# Editing a minibinder against a Bartonella integral membrane protein

The target was an integral membrane protein from Bartonella.

Target sequence: MFYCRDRFCKIGLENVKKHEGLFQQTRQKKLKVFLLNVLILFLCTEYVRADFRVCNMTQKTVGIALGYRIPSDWMSEGWWVVPPTMCKTLIDGPLSSRFYYLYAEDAQKKGSWVGSVTMCVKDSKFVIEGVHDCFARGFQKATFEEIDTGDQTSWMVQLIDRPFLNNSVSKSPNTSEASP

Starting binder: DEELRRLARDFRRASRAVREFFRQNYPGVPEGQRARLFALRSNLTIRRFEYFLYLDRKEEEAQQ

The two are predicted to dock like this:
């Protein structure tokens, strides 16, 4: 039901409360308390952070790779491993592109979440520049699914195993689903 | 950390097995070899998941 953003806000506020001390009440101290409260208000706006995240709504652990564009080339990056019911942030901060590319797999169904866009991957953690000559460069290939964020600054993809025959799936803004 | 070393070793061994399969059988995969490739890739995925989940858990513990 709730987005992971609320957790980030909550965590930040709790940490600030733990370290407040007792201070003398002078005119200068009253000004410092006022400025501290103004600073806290600014920090609260910083706790609302955009990101690109993937939530694993399946019963299996999945491994995720991400494709994206930078001005000079295509990039692919992996791996994020996400247990069932958990989410992982793949990009911190506001999104700079409209299209992102997602590949996910589980141990039993290699390539379970695939698309039509070929990019380079490898077995270990990686950040690969370019999509050409994957094999010659010692990499492998995977087929990524295109995710259209509609120029939103934040996005969440839900990985699902299969329909539960439930037609009341809640639509949240800036959210898409991926299924095998 | 002995568990970390064991998980990393098992992951690297599984990764090496898949790479060796491709070196021996490229390009493409003969039909008689698809079951073997599937088993090798499945094992690699399992070892990767075990290793990366362990790393994630250690990172979470260090942040507490």
């Amino acid at each position: 039901m709730f987005y992971c953003r609320d957790r980030f806000c909550k965590i930040g506020l709790e940490n600030v409360k733990k370290h407040e001390g007792l201070f003398q009440q002078t005119r200068q101290k009253k000004l410092k308390v006022f400025l501290l409260n103004v600073l806290i208000l600014f920090l609260c706006t910083e706790y609302v952070r955009a990101d690109f995240r993937v939530c694993n709504m399946t019963q299996k652990t999945v491994g995720i790779a991400l494709g994206y564009r930078i001005p000079s080339d295509w990039m692919s990056e992996g791996w994020w491993v996400v247990p069932p019911t958990m989410c992982k942030t793949l990009i911190d901060g506001p999104l700079s592109s409209r299209f992102y590319y997602l590949y996910a797999e589980d141990a039993q169904k290699k390539g379970s979440w695939v698309g039509s866009v070929t990019m380079c991957v490898k077995d270990s953690k990686f950040v690969i520049e370019g999509v050409h000559d994957c094999f010659a460069r010692g990499f492998q290939k995977a087929t990524f699914e295109e995710i259209d964020t509609g120029d939103q600054t934040s996005w969440m993809v839900q990985l699902i195993d299969r329909p539960f025959l439930n037609n009341s799936v809640s639509k949240s803004p800036n959210t898409s689903e991926a299924s095998p | 950390d002995e568990e970390l070393r064991r998980l990393a070793r098992d992951f690297r061994r599984a990764s090496r097995a898949v790479r060796e399969f491709f070196r021996q059988n490229y390009p493409g995969v003969p039909e008689g070899q698809r079951a073997r490739l599937f088993a090798l890739r499945s094992n690699l995925t399992i070892r990767r998941f075990e290793y990366f989940l362990y790393l994630d858990r250690k990172e979470e513990e260090a942040q507490q």

All structures and outcomes described here were computed, and none was measured experimentally.

## The middle of helix 2

Round 1 made T45I and R48L in the starting binder, and predicted binding was much weaker. On the binder's second helix, Thr45 had rested against target Ala107, while Arg48 lay against target Trp79, formed a salt bridge with Glu105 and hydrogen-bonded to the Asp123 backbone. The variant could not be placed reliably. Leucine can make neither polar interaction, a plausible cause, although Ile45 may have contributed.

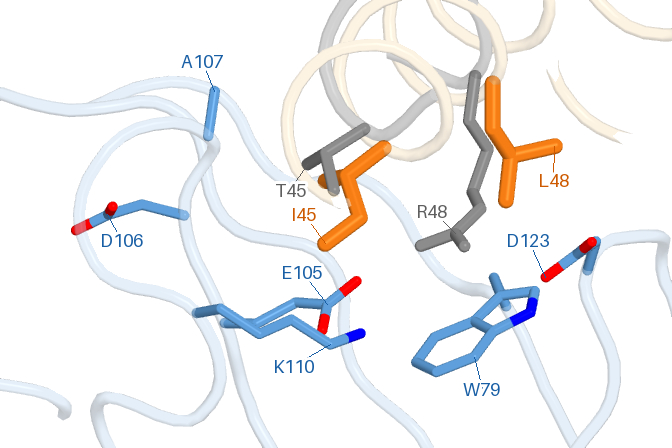
T45I and R48L overlaid on the earlier pose near target Trp79, Glu105, Ala107 and Asp123, with old side chains gray, new ones orange and target residues blue. These views use one predicted model apiece and draw its polar contacts as dashes; the text follows the consensus of the predictions, so the two can differ.

Round 2 tried F49Y and F52W, a pair predicted to be severely damaging. Binder Phe49 had covered target Thr61, Val62, Gly63, Val81 and Asp106, and binder Phe52 had met Trp79, Val81 and Lys125. No convincing complex emerged. A hydroxyl buried without a partner, or crowding by the larger indole, could explain that.

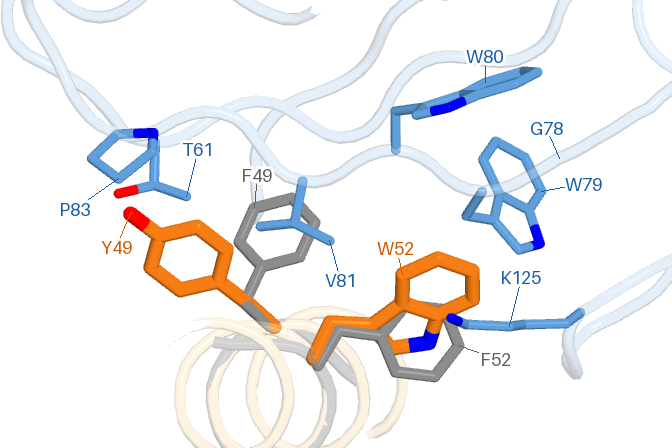
F49Y and F52W on the earlier pose, with target Thr61, Trp79, Val81 and Lys125.

With I46M and R48H in round 3, predicted binding was far weaker. Binder Ile46 had only grazed target Ala107, so suspicion falls mainly on the loss of Arg48. Histidine is shorter and usually neutral, a poor substitute opposite target Glu105, but the variant's placement was too uncertain to confirm this.

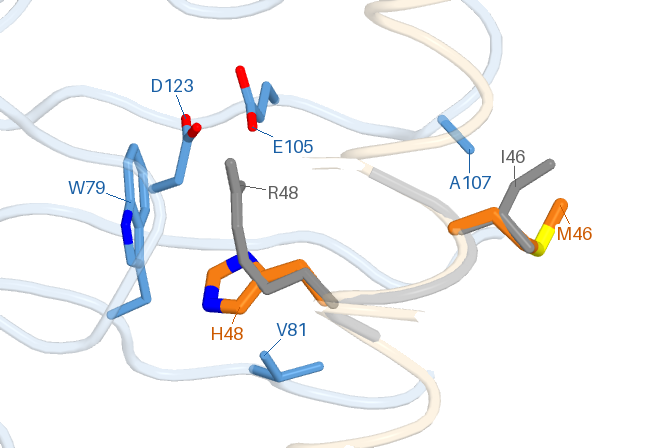
I46M and R48H on the earlier pose, beside target Trp79, Glu105 and Ala107.

Round 4 introduced R48E alone and was predicted to be highly damaging, leaving no dependable binding mode. The edit put a negative charge where arginine had engaged the target's Glu105 carboxylate and Asp123 backbone, probably turning attraction into repulsion.

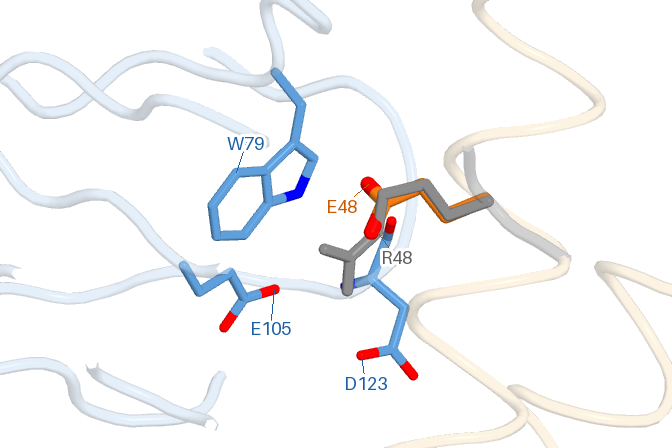
R48E on the earlier pose, among target Trp79, Glu105 and Asp123.

## The target's strand surface around Gly63 and Val81

Round 5 combined E2P and F49V, which were predicted to be tolerated, with little change overall. Binder position 2 had no lasting target contact as either residue. Binder Val49 kept target Thr61 and Val81, gave up Val62, Gly63 and Asp106, and picked up Ala107. Binder Ser42 also reached target Lys109, binder Thr45 hydrogen-bonded to Glu105, and binder Arg41 no longer sat near the like-charged Lys110. These shifts may have offset the smaller footprint. The starting design remained the incumbent.

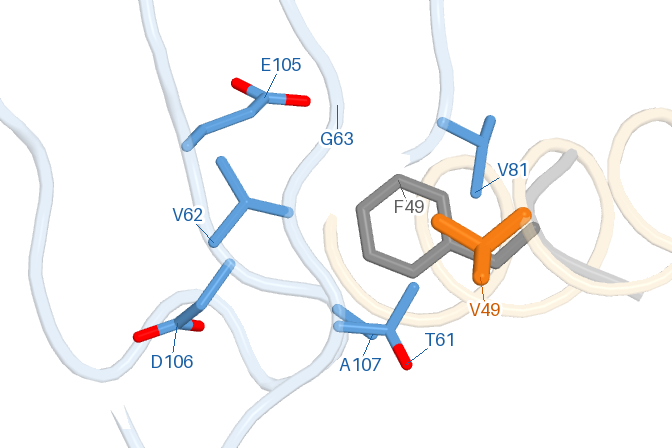
F49V against target Thr61, Val62, Gly63, Val81 and Ala107.

F49Y and L53M, in round 6, made predicted binding much weaker. Binder Leu53 had touched target Val81 and Pro83, next to the patch under binder Phe49, and the new side chains could not be located with confidence. Both Tyr49 variants had now fared badly, suggesting that the hydroxyl suits this largely nonpolar patch poorly, though neither isolated it.

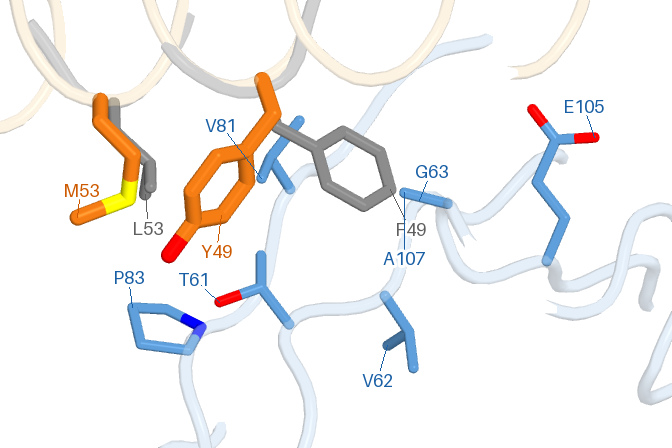
F49Y and L53M on the earlier pose, near target Thr61, Val81 and Pro83.

Round 7 brought F49W and E50A, and predicted binding was stronger. Binder Trp49 retained target Thr61, Gly63 and Val81, trading Val62 and Asp106 for Trp79 and Glu105. Elsewhere, binder Phe38 met target Gln108, binder Asp56 gained a salt bridge to Lys125, and packing against target Asp123 passed from binder Leu44 to Arg48.

Binder position 50 made no persistent contact before or after. The broad indole is therefore the more obvious explanation, but removing a negative charge may also have helped. Both edits entered the incumbent.

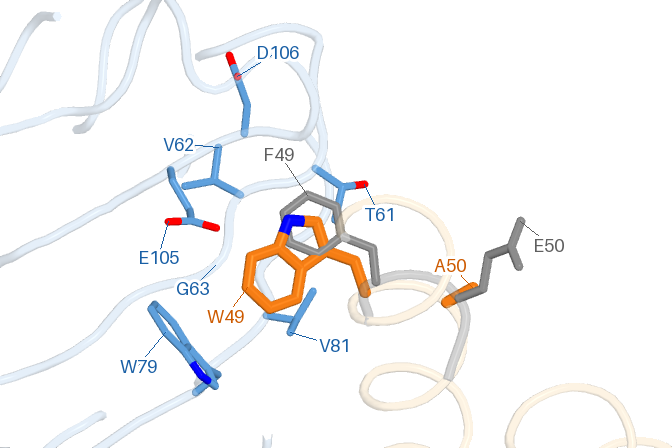
F49W and E50A, with target Thr61, Gly63, Trp79, Val81 and Glu105.

## The salt bridges along helix 2

In round 8, F52H and D56V were predicted to be very damaging. Binder Phe52 had lain against target Trp79, Val81, Ser124 and Lys125, while binder Asp56 paired with Lys88 and Lys125. The variant found no credible placement. Histidine offers a smaller, more polar ring and valine cannot form salt bridges, so either loss could have been responsible.

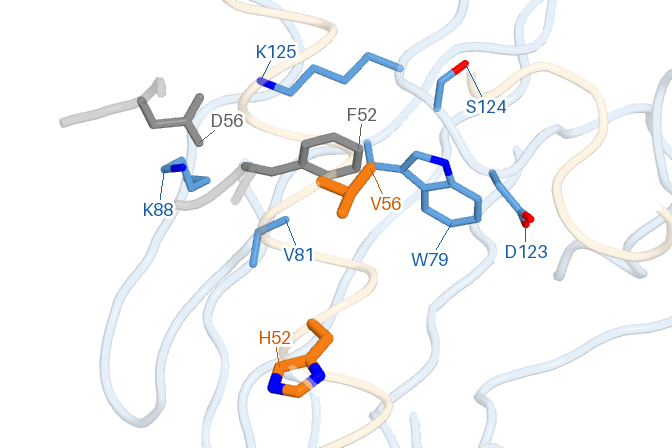
F52H and D56V on the earlier pose, beside target Trp79, Lys88 and Lys125.

Round 9 paired R48I with D56S and gave far weaker predicted binding. Binder Arg48 had been bridging to target Glu105 and Asp123, and binder Asp56 to the target lysines. Removing complementary charges at both sites probably explains why no well-defined complex remained.

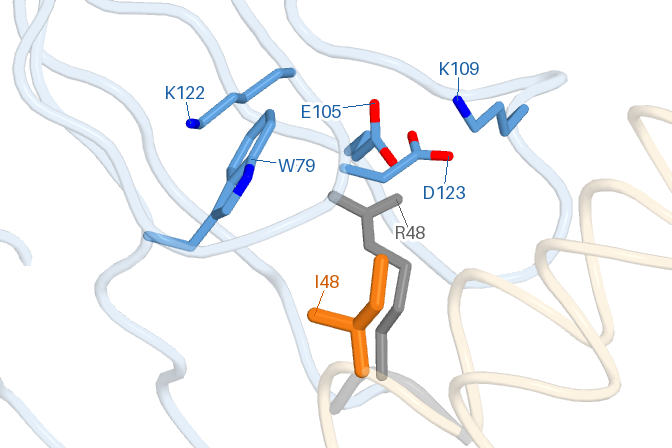
R48I on the earlier pose, near target Trp79, Glu105 and Asp123.

## The Thr61 patch and the Asp123 loop of the target

Round 10 made the single edit W49L, which was predicted to be advantageous. Binder Leu49 touched only target Thr61 and Val81, giving up Gly63, Trp79 and Glu105. On helix 1, however, binder Phe11 gained target Ser124, and binder Ser15 packed against and hydrogen-bonded to Asp123. Binder Phe38 lost target Gln108, Ser42 its hydrogen bond to the Ala107 backbone, and Arg48 its packing against Asp123.

A smaller side chain may have let the binder settle with helix 1 closer to the target loop. Evidently position 49 did not need an aromatic ring, and Leu49 was carried forward with Ala50.

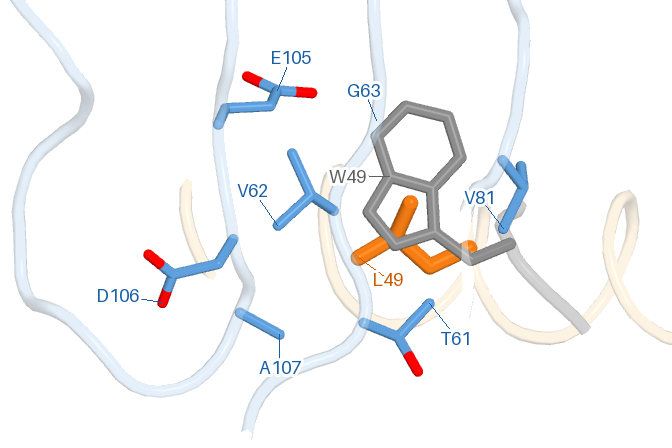
W49L against target Thr61, Gly63, Val81 and Glu105.

Round 11 tested F38W and R48W, and predicted binding became much weaker. Binder Phe38 had leaned on target Lys110, and binder Arg48 had engaged Trp79, Glu105 and the Asp123 backbone. The new contacts were unresolved, but tryptophan, for all its packing surface, cannot replace arginine's charge.

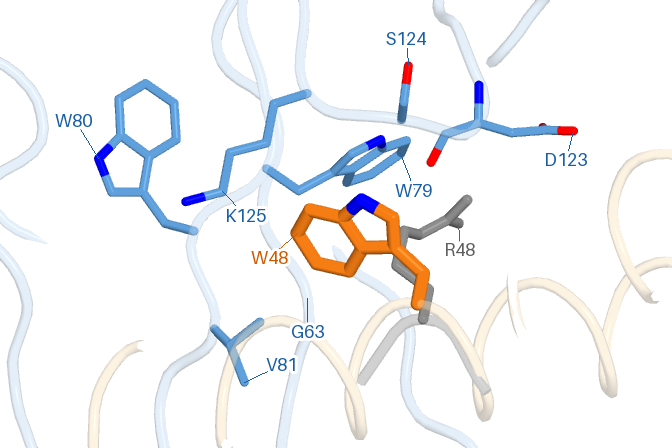
R48W on the earlier pose, with target Trp79, Val81 and Asp123.

The helix 1 edits of round 12, F11L and R19I, were predicted to be strongly damaging. Binder Phe11 had spanned target Asp123 and Ser124, whereas Leu11 reached only Asp123. Binder Arg19 had formed a salt bridge with that aspartate, while Ile19 merely brushed target Gln140. Binder Arg48 also lost its hydrogen bond to the Asp123 backbone, suggesting that helix 1 helps hold this loop against helix 2.

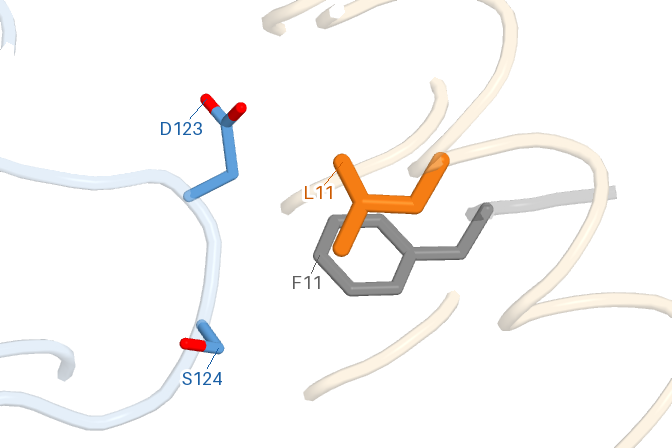
F11L beside target Asp123 and Ser124.

## The helix 2 face over target Trp79 and its neighbours

Round 13 made L49I and F52Y, giving stronger predicted binding. Where binder Leu49 had met target Thr61 and Val81, Ile49 lay along Thr61, Val62 and Gly63. Binder Tyr52 kept the ring's contacts with target Trp79, Ser124 and Lys125, lost Val81, and added a hydrogen bond to the Lys125 backbone.

Isoleucine branches close to the main chain and may fit the shallow surface at a glycine, while tyrosine adds a polar anchor without sacrificing aromatic packing. Their contributions could not be separated, and both joined the incumbent.

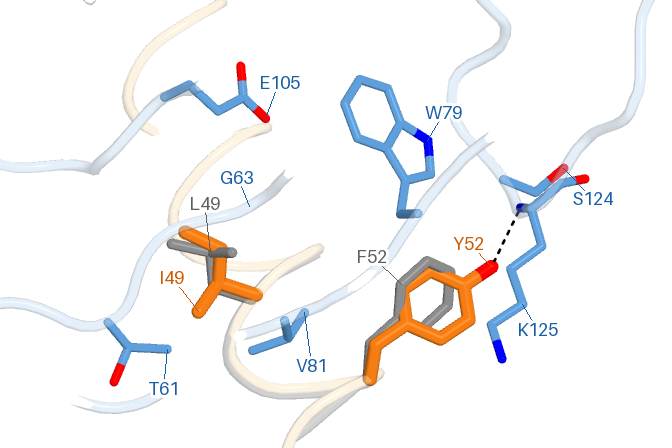
L49I and F52Y, with target Thr61, Gly63, Trp79 and Lys125.

After R48W and I49L in round 14, predicted binding was far weaker. Binder Ile49 had covered target Thr61 through Gly63, and binder Arg48 had held Trp79, Glu105 and Asp123; no trustworthy arrangement replaced these contacts. Since leucine had served well at position 49 earlier, losing arginine was the likelier cause.

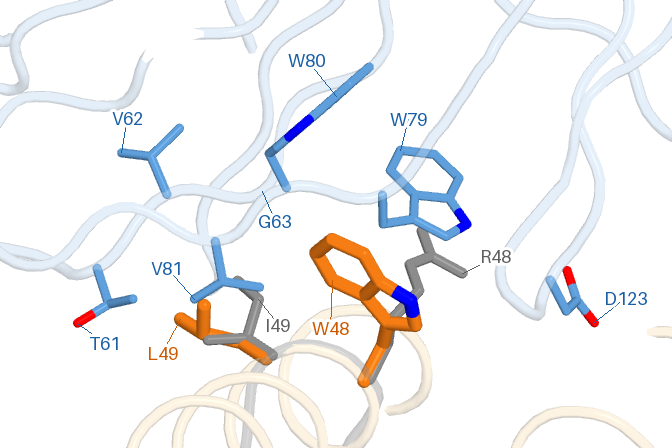
R48W and I49L on the earlier pose, near target Thr61, Gly63, Trp79 and Asp123.

Round 15 combined L44M and R48H, predicted to be severely damaging. Binder Leu44 had rested on target Asp123, whose backbone was hydrogen-bonded to binder Arg48. The binding mode became uncertain, as with the earlier His48 variant, consistent with a need for arginine's reach and its charge opposite target Glu105.

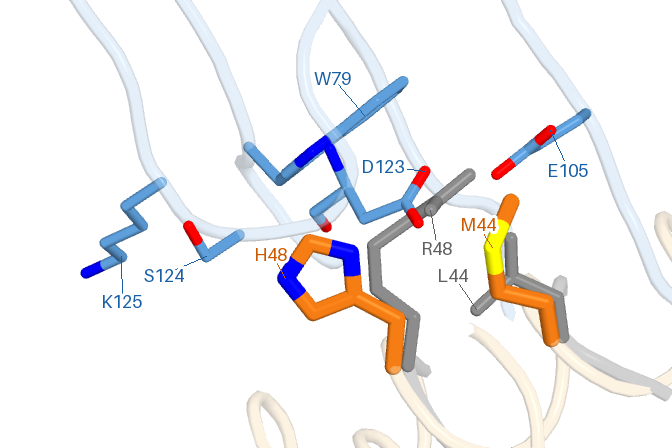
L44M and R48H on the earlier pose, beside target Trp79, Glu105 and Asp123.

L44F and I49V followed in round 16, with much weaker predicted binding. Binder Phe44 still touched target Asp123, as leucine had, while binder Val49 kept Thr61 but exchanged Val62 and Gly63 for Ala107. Valine had been tolerated in round 5, so these contacts do not readily explain so large a loss. The bulkier Phe44 or the changed background may have mattered.

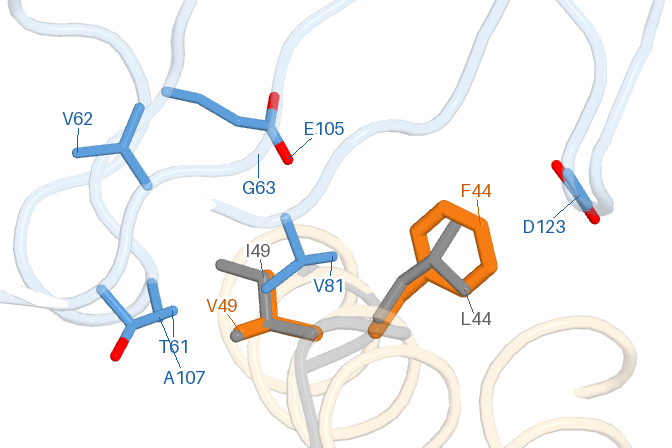
L44F and I49V, with target Thr61, Val62, Gly63, Ala107 and Asp123.

## The whole interface

The best design came from round 13 and carried F49I, E50A and F52Y relative to the start. Its predicted binding was far stronger than the starting binder's, and its interface was modelled with confidence.

Final binder: DEELRRLARDFRRASRAVREFFRQNYPGVPEGQRARLFALRSNLTIRRIAYYLYLDRKEEEAQQ

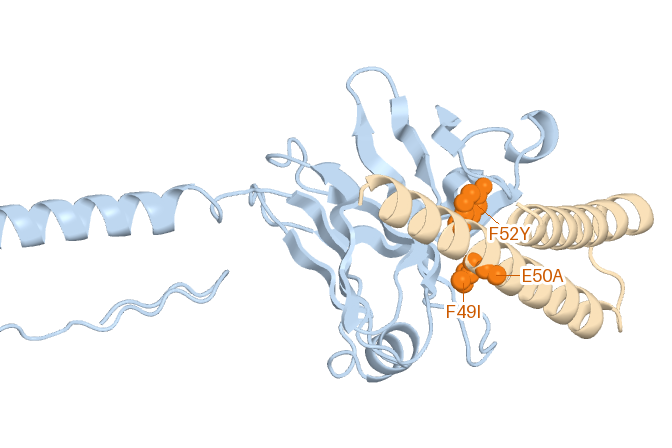
The final complex, with the target pale blue, the binder pale orange and side chains that differ from the start as orange spheres.

Against this target, the predictions favor arginine at binder position 48, where it lies against target Trp79 and links Glu105 to the Asp123 backbone. Every variant that replaced it fared far worse, although only glutamate was tried alone. Binder position 49 favors a hydrophobic side chain over target Thr61 and the adjoining strand, with leucine outperforming tryptophan and isoleucine present in the best design. At binder position 52, the favored residue is an aromatic against target Trp79, with tyrosine also reaching the Lys125 backbone.

Around that core, the evidence comes from paired edits and is less certain. It favors keeping binder Phe11, Arg19 and Leu44 by the target's Asp123 loop, binder Leu53 against Val81, and binder Asp56 opposite Lys88. The predictions argue against exchanging the binder's salt-bridging residues for neutral ones, and suggest caution with Phe44, Tyr49, Trp52 or His52 in the binder.